# Fitting a nanobody to a DUF4087 protein

The surface this nanobody covers is a patch of strands and neighbouring loops, with aromatic, polar and charged side chains mixed together. It belongs to a DUF4087 domain-containing protein from Alphaproteobacteria. Every structure and binding outcome here is computed, and none is measured.

The target sequence: MKGALLAMAVGLLAATSAGAAENRCGWYVNPTPGNWYLTDRDGDWWMRSQGGMEAEGFDNAPAFDEKQYVKLQPNGYGYGCACLSVDTDAANGNITRIYSGKILPLSRCRNDKALKKPE

The starting nanobody: QVQLQESGGGLVQPGGSLRLSCAASGSISDFYLMGWYRQAPGKQREQVATILRSGNAKYADSVKGRFTISRDNAKNTVYLQMNSLKPEDTAVYYCNALYLSEGELFEPSWGQGTQVTVSS

Predicted complex (target, then binder):
């Protein structure tokens, strides 16, 4: 998995290099109203915070798949596993733009030893 | 069950500072996500600041650059440093969290909060 992040270490370079989309895969989390982030091998990446930032193209983020989703609360909110095509700002821990994304089976994230489990 | 207790509110002049504390009772292995919220009379509760387990924090636009959220994991305590306070910051401030206990995530009941009053 470190090798998949070689192109994603471009993510560090992309803080200065606009236009090159990054493919980032990990836990795709909406834990509370208005708060969205992706946790991958490199850390946490905010996509949206309530009353604050929102990535350009947030509506391009994938909808959760009920078969590949873990509820955190009875009334909704939870997480899945996803790969997203994004721009990032590593200095601030932000996804600044979302181009597209795909929900993955939960096992992809659960079996990834480089990811800290949300549970 | 984990309980959260806010403290540190008070009366302060515009431009002043306060530091709020949110202490968790009981033993928890990790805070998953924690935040500070506020509610002014006649308004809905709004998120002010949030911090992930990694330390990555975000702020409402209305407080960005003035407030700083931080956490002390050893003490199970989260702080909100509020600088350059304005009358519009007057509210009851609450903390809340998602925490991991026995392999499950929980959201504690909201506490009483701590009043912050910024008066000219």
């Amino acid at each position: 998995m470190k090798g998949a992040l070689l192109a994603m270490a471009v993510g560090l370079l992309a803080a200065t290099s606009a236009g090159a989309a990054e493919n980032r895969c990990g836990w795709y989390v909406n834990p509370t109203p208005g708060n969205w982030y992706l946790t991958d091998r490199d850390g946490d990446w905010w996509m949206r915070s309530q009353g604050g930032m929102e990535a350009e193209g947030f509506d391009n983020a994938p909808a959760f798949d009920e078969k590949q989703y873990v509820k955190l609360q009875p009334n909704g909110y939870g997480y899945g596993c996803a790969c997203l095509s994004v721009d990032t700002d590593a200095a601030n821990g932000n996804i600044t733009r979302i181009y597209s994304g795909k929900i993955l089976p939960l096992s992809r994230c659960r079996n990834d030893k480089a990811l800290k489990k949300p549970e | 069950q984990v309980q959260l207790q806010e403290s540190g509110g008070g009366l302060v002049q515009p431009g002043g500072s306060l530091r709020l504390s949110c202490a968790a009772s009981g033993s928890i292995s990790d805070f998953y996500l924690m935040g500070w919220y506020r509610q002014a009379p006649g308004k809905q509760r709004e998120q002010v600041a949030t911090i992930l387990r990694s330390g990555n924090a975000k702020y409402a636009d209305s407080v960005k650059g003035r407030f700083t959220i931080s956490r002390d994991n050893a003490k199970n305590t989260v702080y909100l440093q509020m600088n350059s306070l304005k009358p519009e910051d007057t509210a009851v401030y609450y903390c809340n969290a998602l925490y991991l206990s026995e392999g499950e995530l929980f959201e504690p009941s909201w506490g009483q909060g701590t009043q912050v009053t910024v008066s000219s």

Numbering runs sequentially along each chain, with no antibody scheme. Mutations are always in the binder, and each mutant is built on and compared with the running best, initially the starting nanobody.

## CDR2 and the target's strands

How does binding shift, if at all, with R53W and N56D? The prediction shifts sharply downward, and the mutant has no reliable placement. In CDR2, R53 only grazes the target, while N56 hydrogen-bonds to the target's W46 and the backbone of its D44 and G93. Aspartate loses that side-chain donor and brings negative charge near the target's D44, a plausible cost, though the tryptophan may contribute.

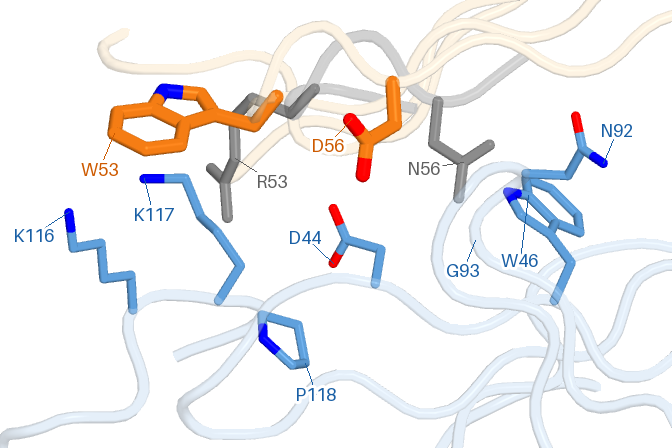
N56D and R53W near the target's D44, W46 and K117, with old side chains gray, new ones orange and target residues blue. Dashes in these pictures mark polar contacts in a single prediction; a bond that most other predictions lack is treated as absent in the text.

Do L52F and L105I hurt binding? Yes, badly, in the prediction, and no dependable pose emerges. L52 in CDR2 nestles against the target's Y37, D44 and W46, and L105 in CDR3 rests on the target's L72. Both replacements stay hydrophobic, so shape may be the problem.

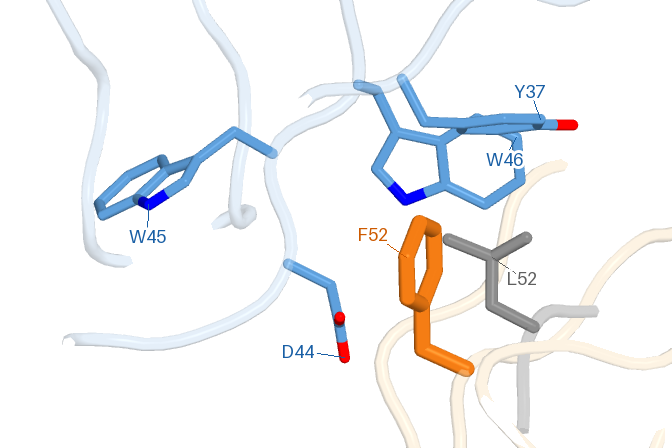
L52F beside the target's Y37, D44 and W46.

How would binding shift if the binder took on L52Q and Y59K? It is predicted to weaken greatly, with the pose uncertain. Y59 in CDR2 only brushes the target's S49, G51 and G52. Suspicion falls more on glutamine, which replaces leucine's nonpolar contact with two aromatic rings by a polar amide.

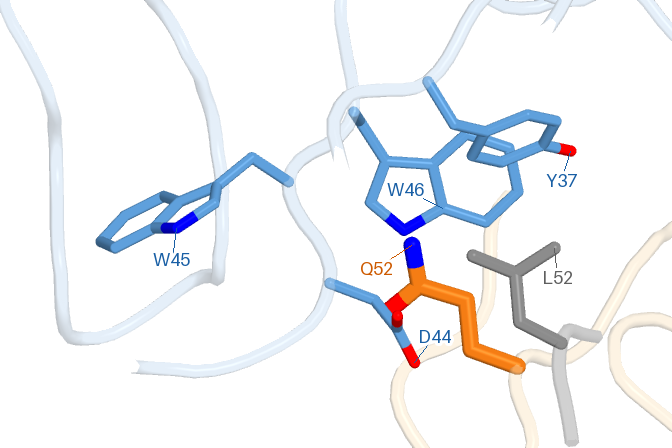
L52Q with the target's Y37, D44 and W46.

Any binding penalty from Y32L and N56M? Yes, a large predicted one, again without a trustworthy pose. Y32 in CDR1 lies against the target's P118, and methionine cannot reproduce N56's side-chain hydrogen bonds. Either change could be responsible.

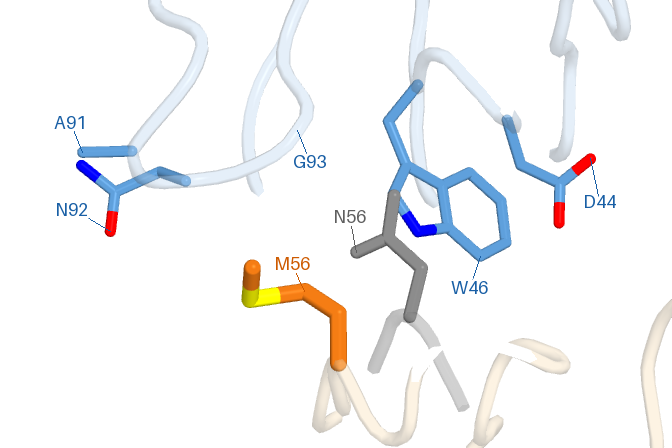
N56M near the target's D44, W46 and G93.

## CDR1 and the far end of CDR2

Can we tell how binding shifts with L33Q and K58Q? The prediction shifts upward, making this mutant the running best. L33 in CDR1 hardly reaches the target, whereas Q33 hydrogen-bonds to the target's T32 and Y37. In CDR2, Q58 keeps lysine's packing on the target's W46, S49 and M53 and its bond to N94, but drops one to the N92 backbone. The binder's N56 also loses some contacts. Neutral amides seem to suit these partly polar spots, though neither earns the credit alone.

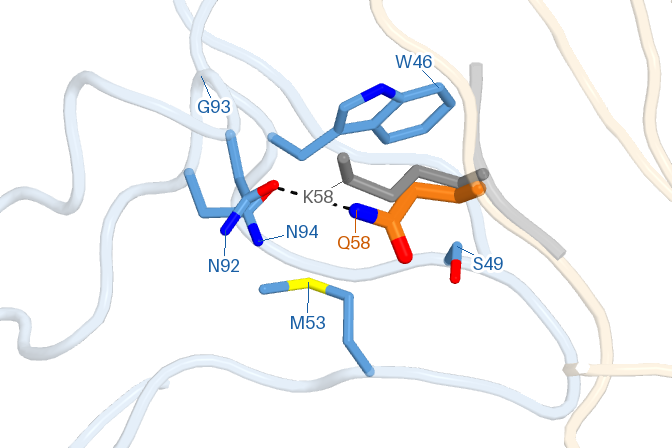
K58Q among the target's W46, S49, M53 and N94.

Do Q33M and A57T hurt? Yes, predicted binding falls steeply. M33 gives up both glutamine hydrogen bonds to lean on the target's N35. T57 in CDR2 gains a backbone bond to the target's W46, which alanine scarcely met. Losing the polar anchors may outweigh that gain in this design.

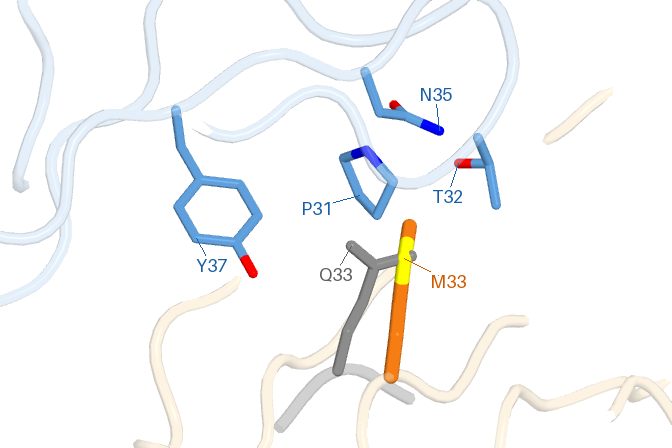
Q33M near the target's T32, N35 and Y37.

What would happen to binding with Y32M and E104G? It would probably not shift, so the running best stays. M32 keeps tyrosine's contact with the target's P118 but loses the packing on Y37 and a hydrogen bond to T39. Position 104 in CDR3 has no lasting contact either way. The binder's N56 regains some contacts, perhaps compensating.

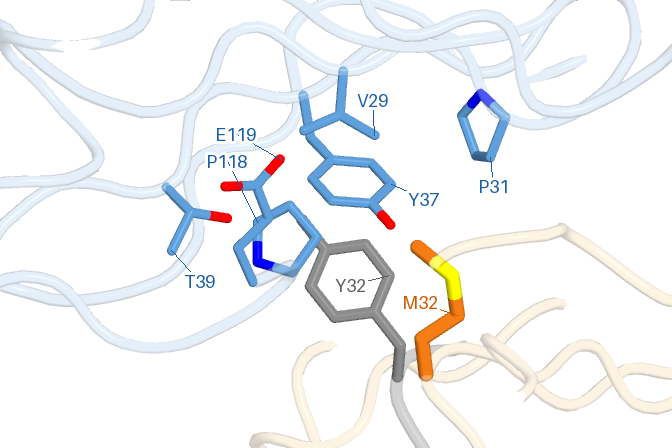
Y32M with the target's Y37, T39 and P118.

Any penalty from Y32M with N56S? None; the prediction is a bonus, and both are carried forward. M32 again keeps only the target's P118. N56 was bonding to the target's D44 backbone and, through its own backbone, to W46; S56 makes a hydrogen bond to W46. The previous mutant points toward serine as the helpful change, without isolating it. A small, neutral, polar side chain may fit here better than aspartate or methionine.

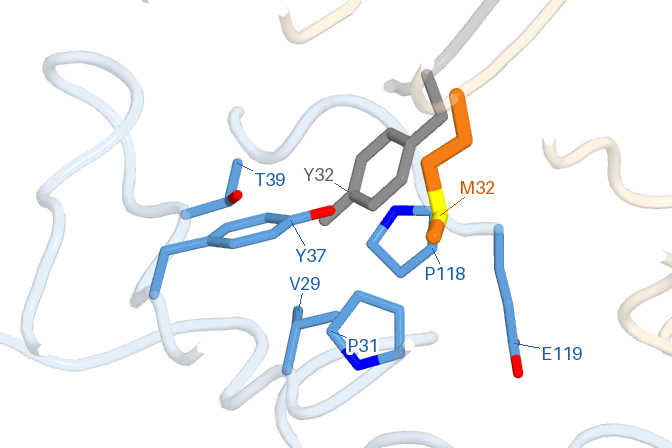
Y32M beside the target's P31, Y37 and P118.

## The target's loops and tail

Does binding move with R53G and L100E? The prediction barely moves, and neither is kept. Glycine gives up arginine's contact with K117 in the target's tail. In CDR3, L100 touches the target's Y79 and P118, while E100 turns to L72. New CDR3 contacts with the target's K71 and P74 may offset the losses, suggesting an adaptable rim.

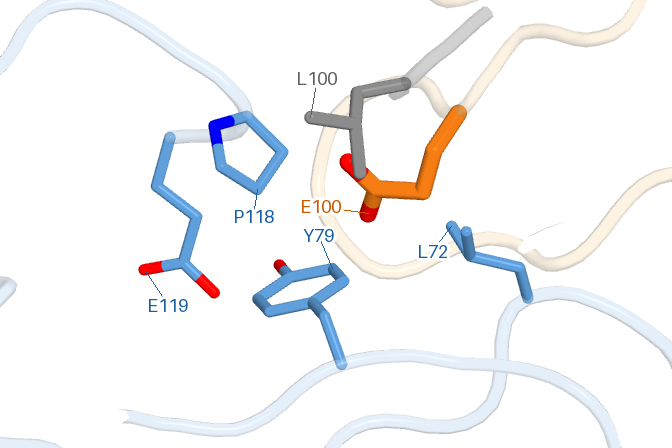
L100E near the target's L72, Y79 and P118.

Do Q33I and T50R harm binding? Yes, the modelled loss is large. I33 trades a hydrogen bond to the target's T32 for packing on P31. In CDR2, R50 picks up a bond to that same T32 but abandons threonine's contact with the target's W46. A long, charged side chain may fit poorly beside this ring, although isoleucine could share the blame.

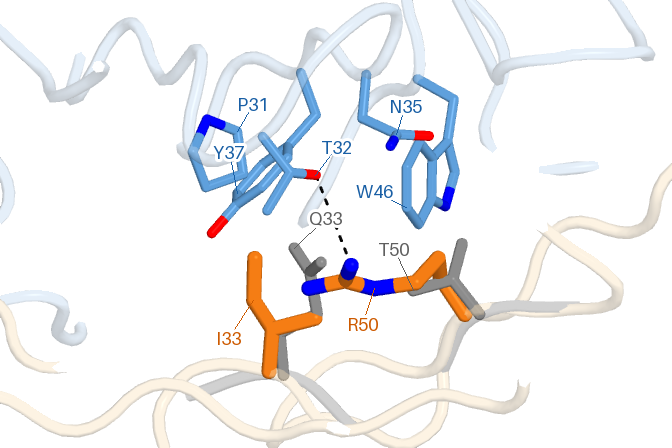
Q33I and T50R with the target's P31, T32 and W46.

## Around the target's Y37, D44 and W46

How would binding respond to L52F and L105W? It would likely weaken greatly, and the model finds no settled pose. Both leucines, one against these three target residues and one on the target's L72, become rigid rings that may need more room than they have.

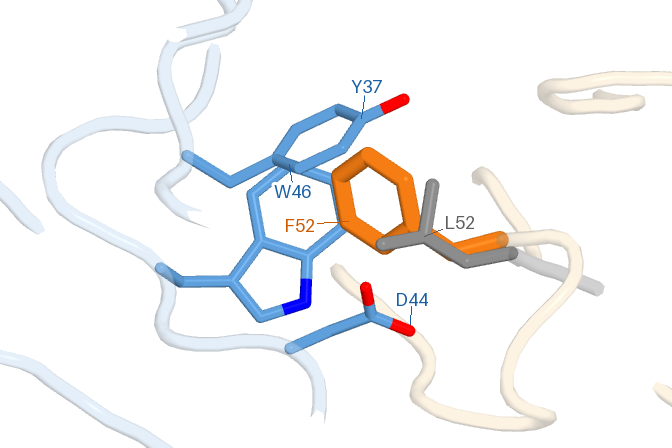
L52F by the target's Y37, D44 and W46, with the mutant laid onto the earlier design's pose.

Any cost to L52M and Q58Y? Yes, a heavy predicted cost, with no reliable placement. Methionine is longer than leucine and lacks its fork. Tyrosine replaces an amide that rests on the target's W46 and S49 and bonds to N94. Two contacts with the target's tryptophan are thus altered at once.

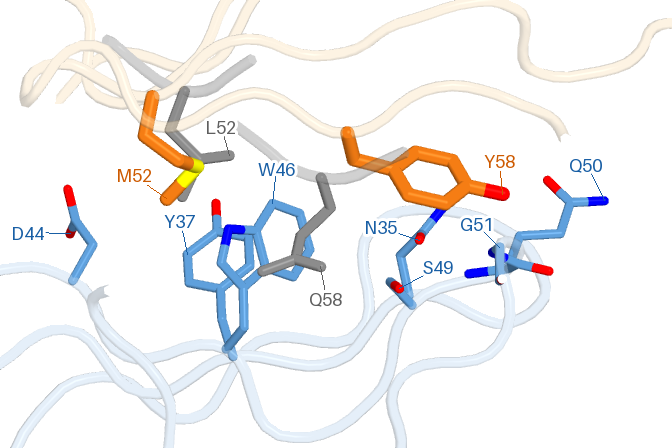
L52M and Q58Y around the target's Y37, W46 and S49.

Which way, if any, does binding shift with L52Y and L105V? Far downward in the prediction, leaving the pose unresolved. Tyrosine may crowd the target's Y37 and W46, while the shorter valine may fall short of the target's L72.

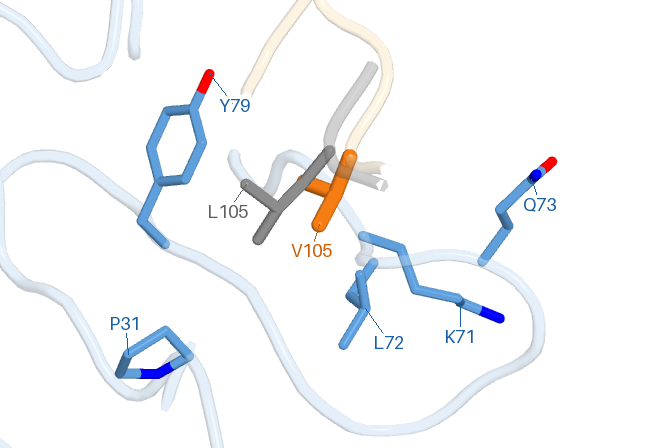
L105V near the target's K71, L72 and Q73, with the mutant overlaid on the earlier design's pose.

Do L52F and S54R hurt binding? Yes, severely, by prediction, and no convincing pose appears. S54 in CDR2 hydrogen-bonds to the target's D44. Arginine could in principle pair with that acid, but phenylalanine at 52 has accompanied a steep drop with every partner, so arginine's own effect stays hidden.

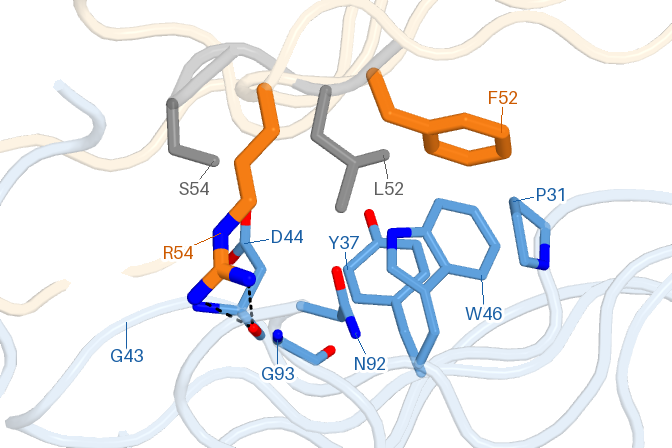
L52F and S54R near the target's Y37, D44 and W46.

How would binding change with L52I and L105D? It is expected to weaken greatly, and the pose shifts. I52 still touches the target's Y37, D44 and W46. D105 leaves the target's L72 for a hydrogen bond to Y79 and a salt bridge with R110, while the binder's D30 loses its salt bridge to the target's K117. Attractive new bonds may mean little when the binder sits differently.

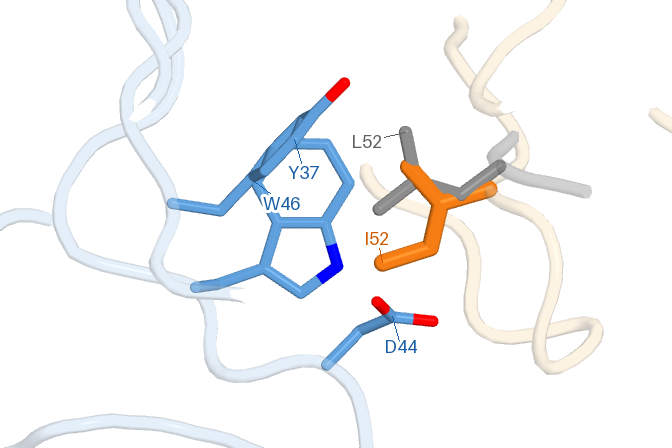
L52I against the target's Y37, D44 and W46.

## Neighbouring positions in all three CDRs

Any binding penalty from S54F and F106D? Yes, a clear predicted penalty. F54 packs on the target's D44 and K116 and bonds to D44 through its backbone, but has no hydroxyl to offer. In CDR3, D106 loses phenylalanine's faint touch on the target's L72 and Q73. The binder's S56 also loses its bond to the target's W46, so disturbed CDR2 bonding may explain the drop.

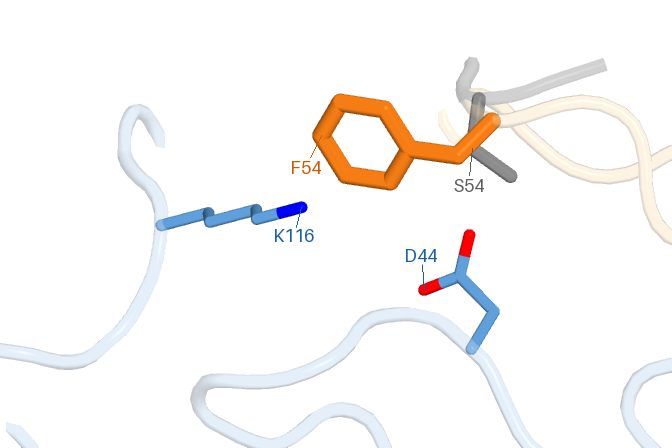
S54F beside the target's D44 and K116.

Can we say how binding shifts with L52Y and Q58N? The computed shift is steeply downward, with no dependable pose. Tyrosine again adds bulk between the target's rings. Asparagine keeps glutamine's amide but is one carbon shorter, and may not reach the target's N94.

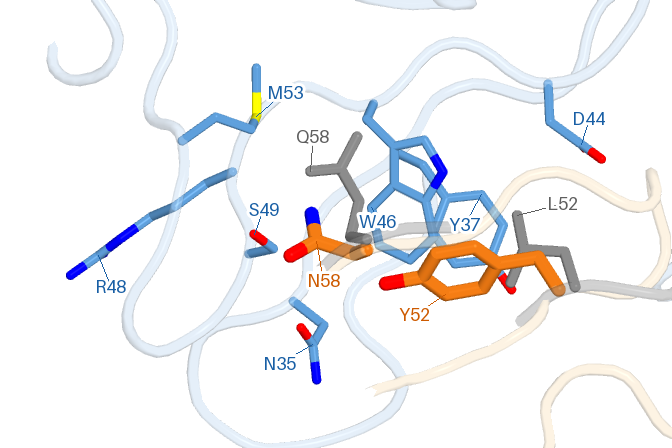
L52Y and Q58N near the target's Y37, W46 and S49, with the mutant placed on the earlier design's pose.

Do Q33M and A57T hurt on this running best? No, they are predicted to help, and both are kept. Q33 now has only its bond to the target's T32 to lose, and M33 spreads across the target's P31, T32 and N35. T57, like alanine, scarcely meets the target's W46, while Q58 gains a bond to the target's S49. This pair fared badly before Y32M and N56S were present; perhaps replacing the neighbouring tyrosine lets methionine settle.

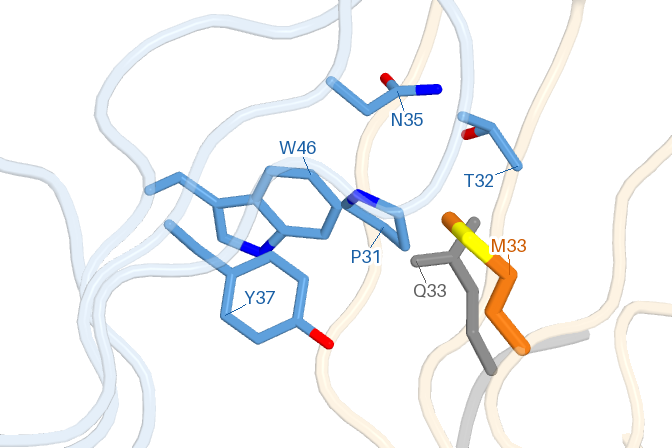
Q33M with the target's P31, T32 and N35.

## What this target wants

That last mutant is the overall best, predicted to bind far better than the start, with a confidently modelled interface. It carries Y32M, L33M, N56S, A57T and K58Q.

Its sequence: QVQLQESGGGLVQPGGSLRLSCAASGSISDFMMMGWYRQAPGKQREQVATILRSGSTQYADSVKGRFTISRDNAKNTVYLQMNSLKPEDTAVYYCNALYLSEGELFEPSWGQGTQVTVSS

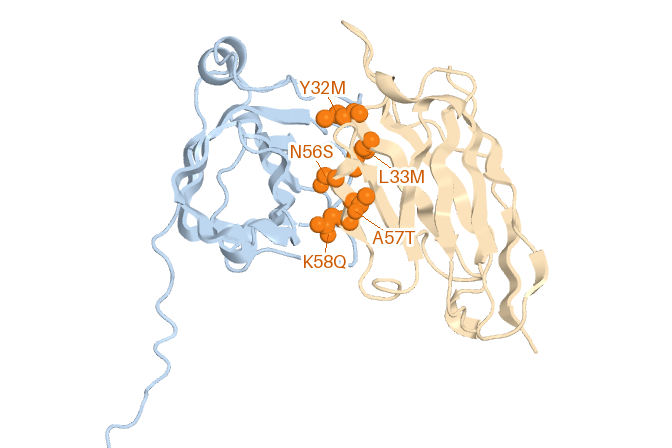
The whole final complex, with the target pale blue, the binder pale orange and side chains that differ from the start as orange spheres.

The predictions favor a close-fitting CDR2 over the target's Y37, D44 and W46. Keep leucine at binder position 52: every mutant replacing it fares far worse, though each carries a second mutation. Around it, they favor small polar residues, with T50 and S56 at the target's W46 and S54 at its D44, plus glutamine at 58 to reach the target's S49 and N94.

In CDR1, methionines at 32 and 33 suit the loop around the target's P31, but M33 is favored only alongside M32, S56 and T57. In CDR3, leucine at 105 stays on the target's K71 to P74 loop. The framework's Q47 and D61, never varied, hold the target's N35 and its Q50 to G52 stretch.

Binder positions 53, 100 and 104 look more forgiving. The predictions argue against bulk or added charge at the core of CDR2, and against assuming that a mutation behaves the same once its neighbours change.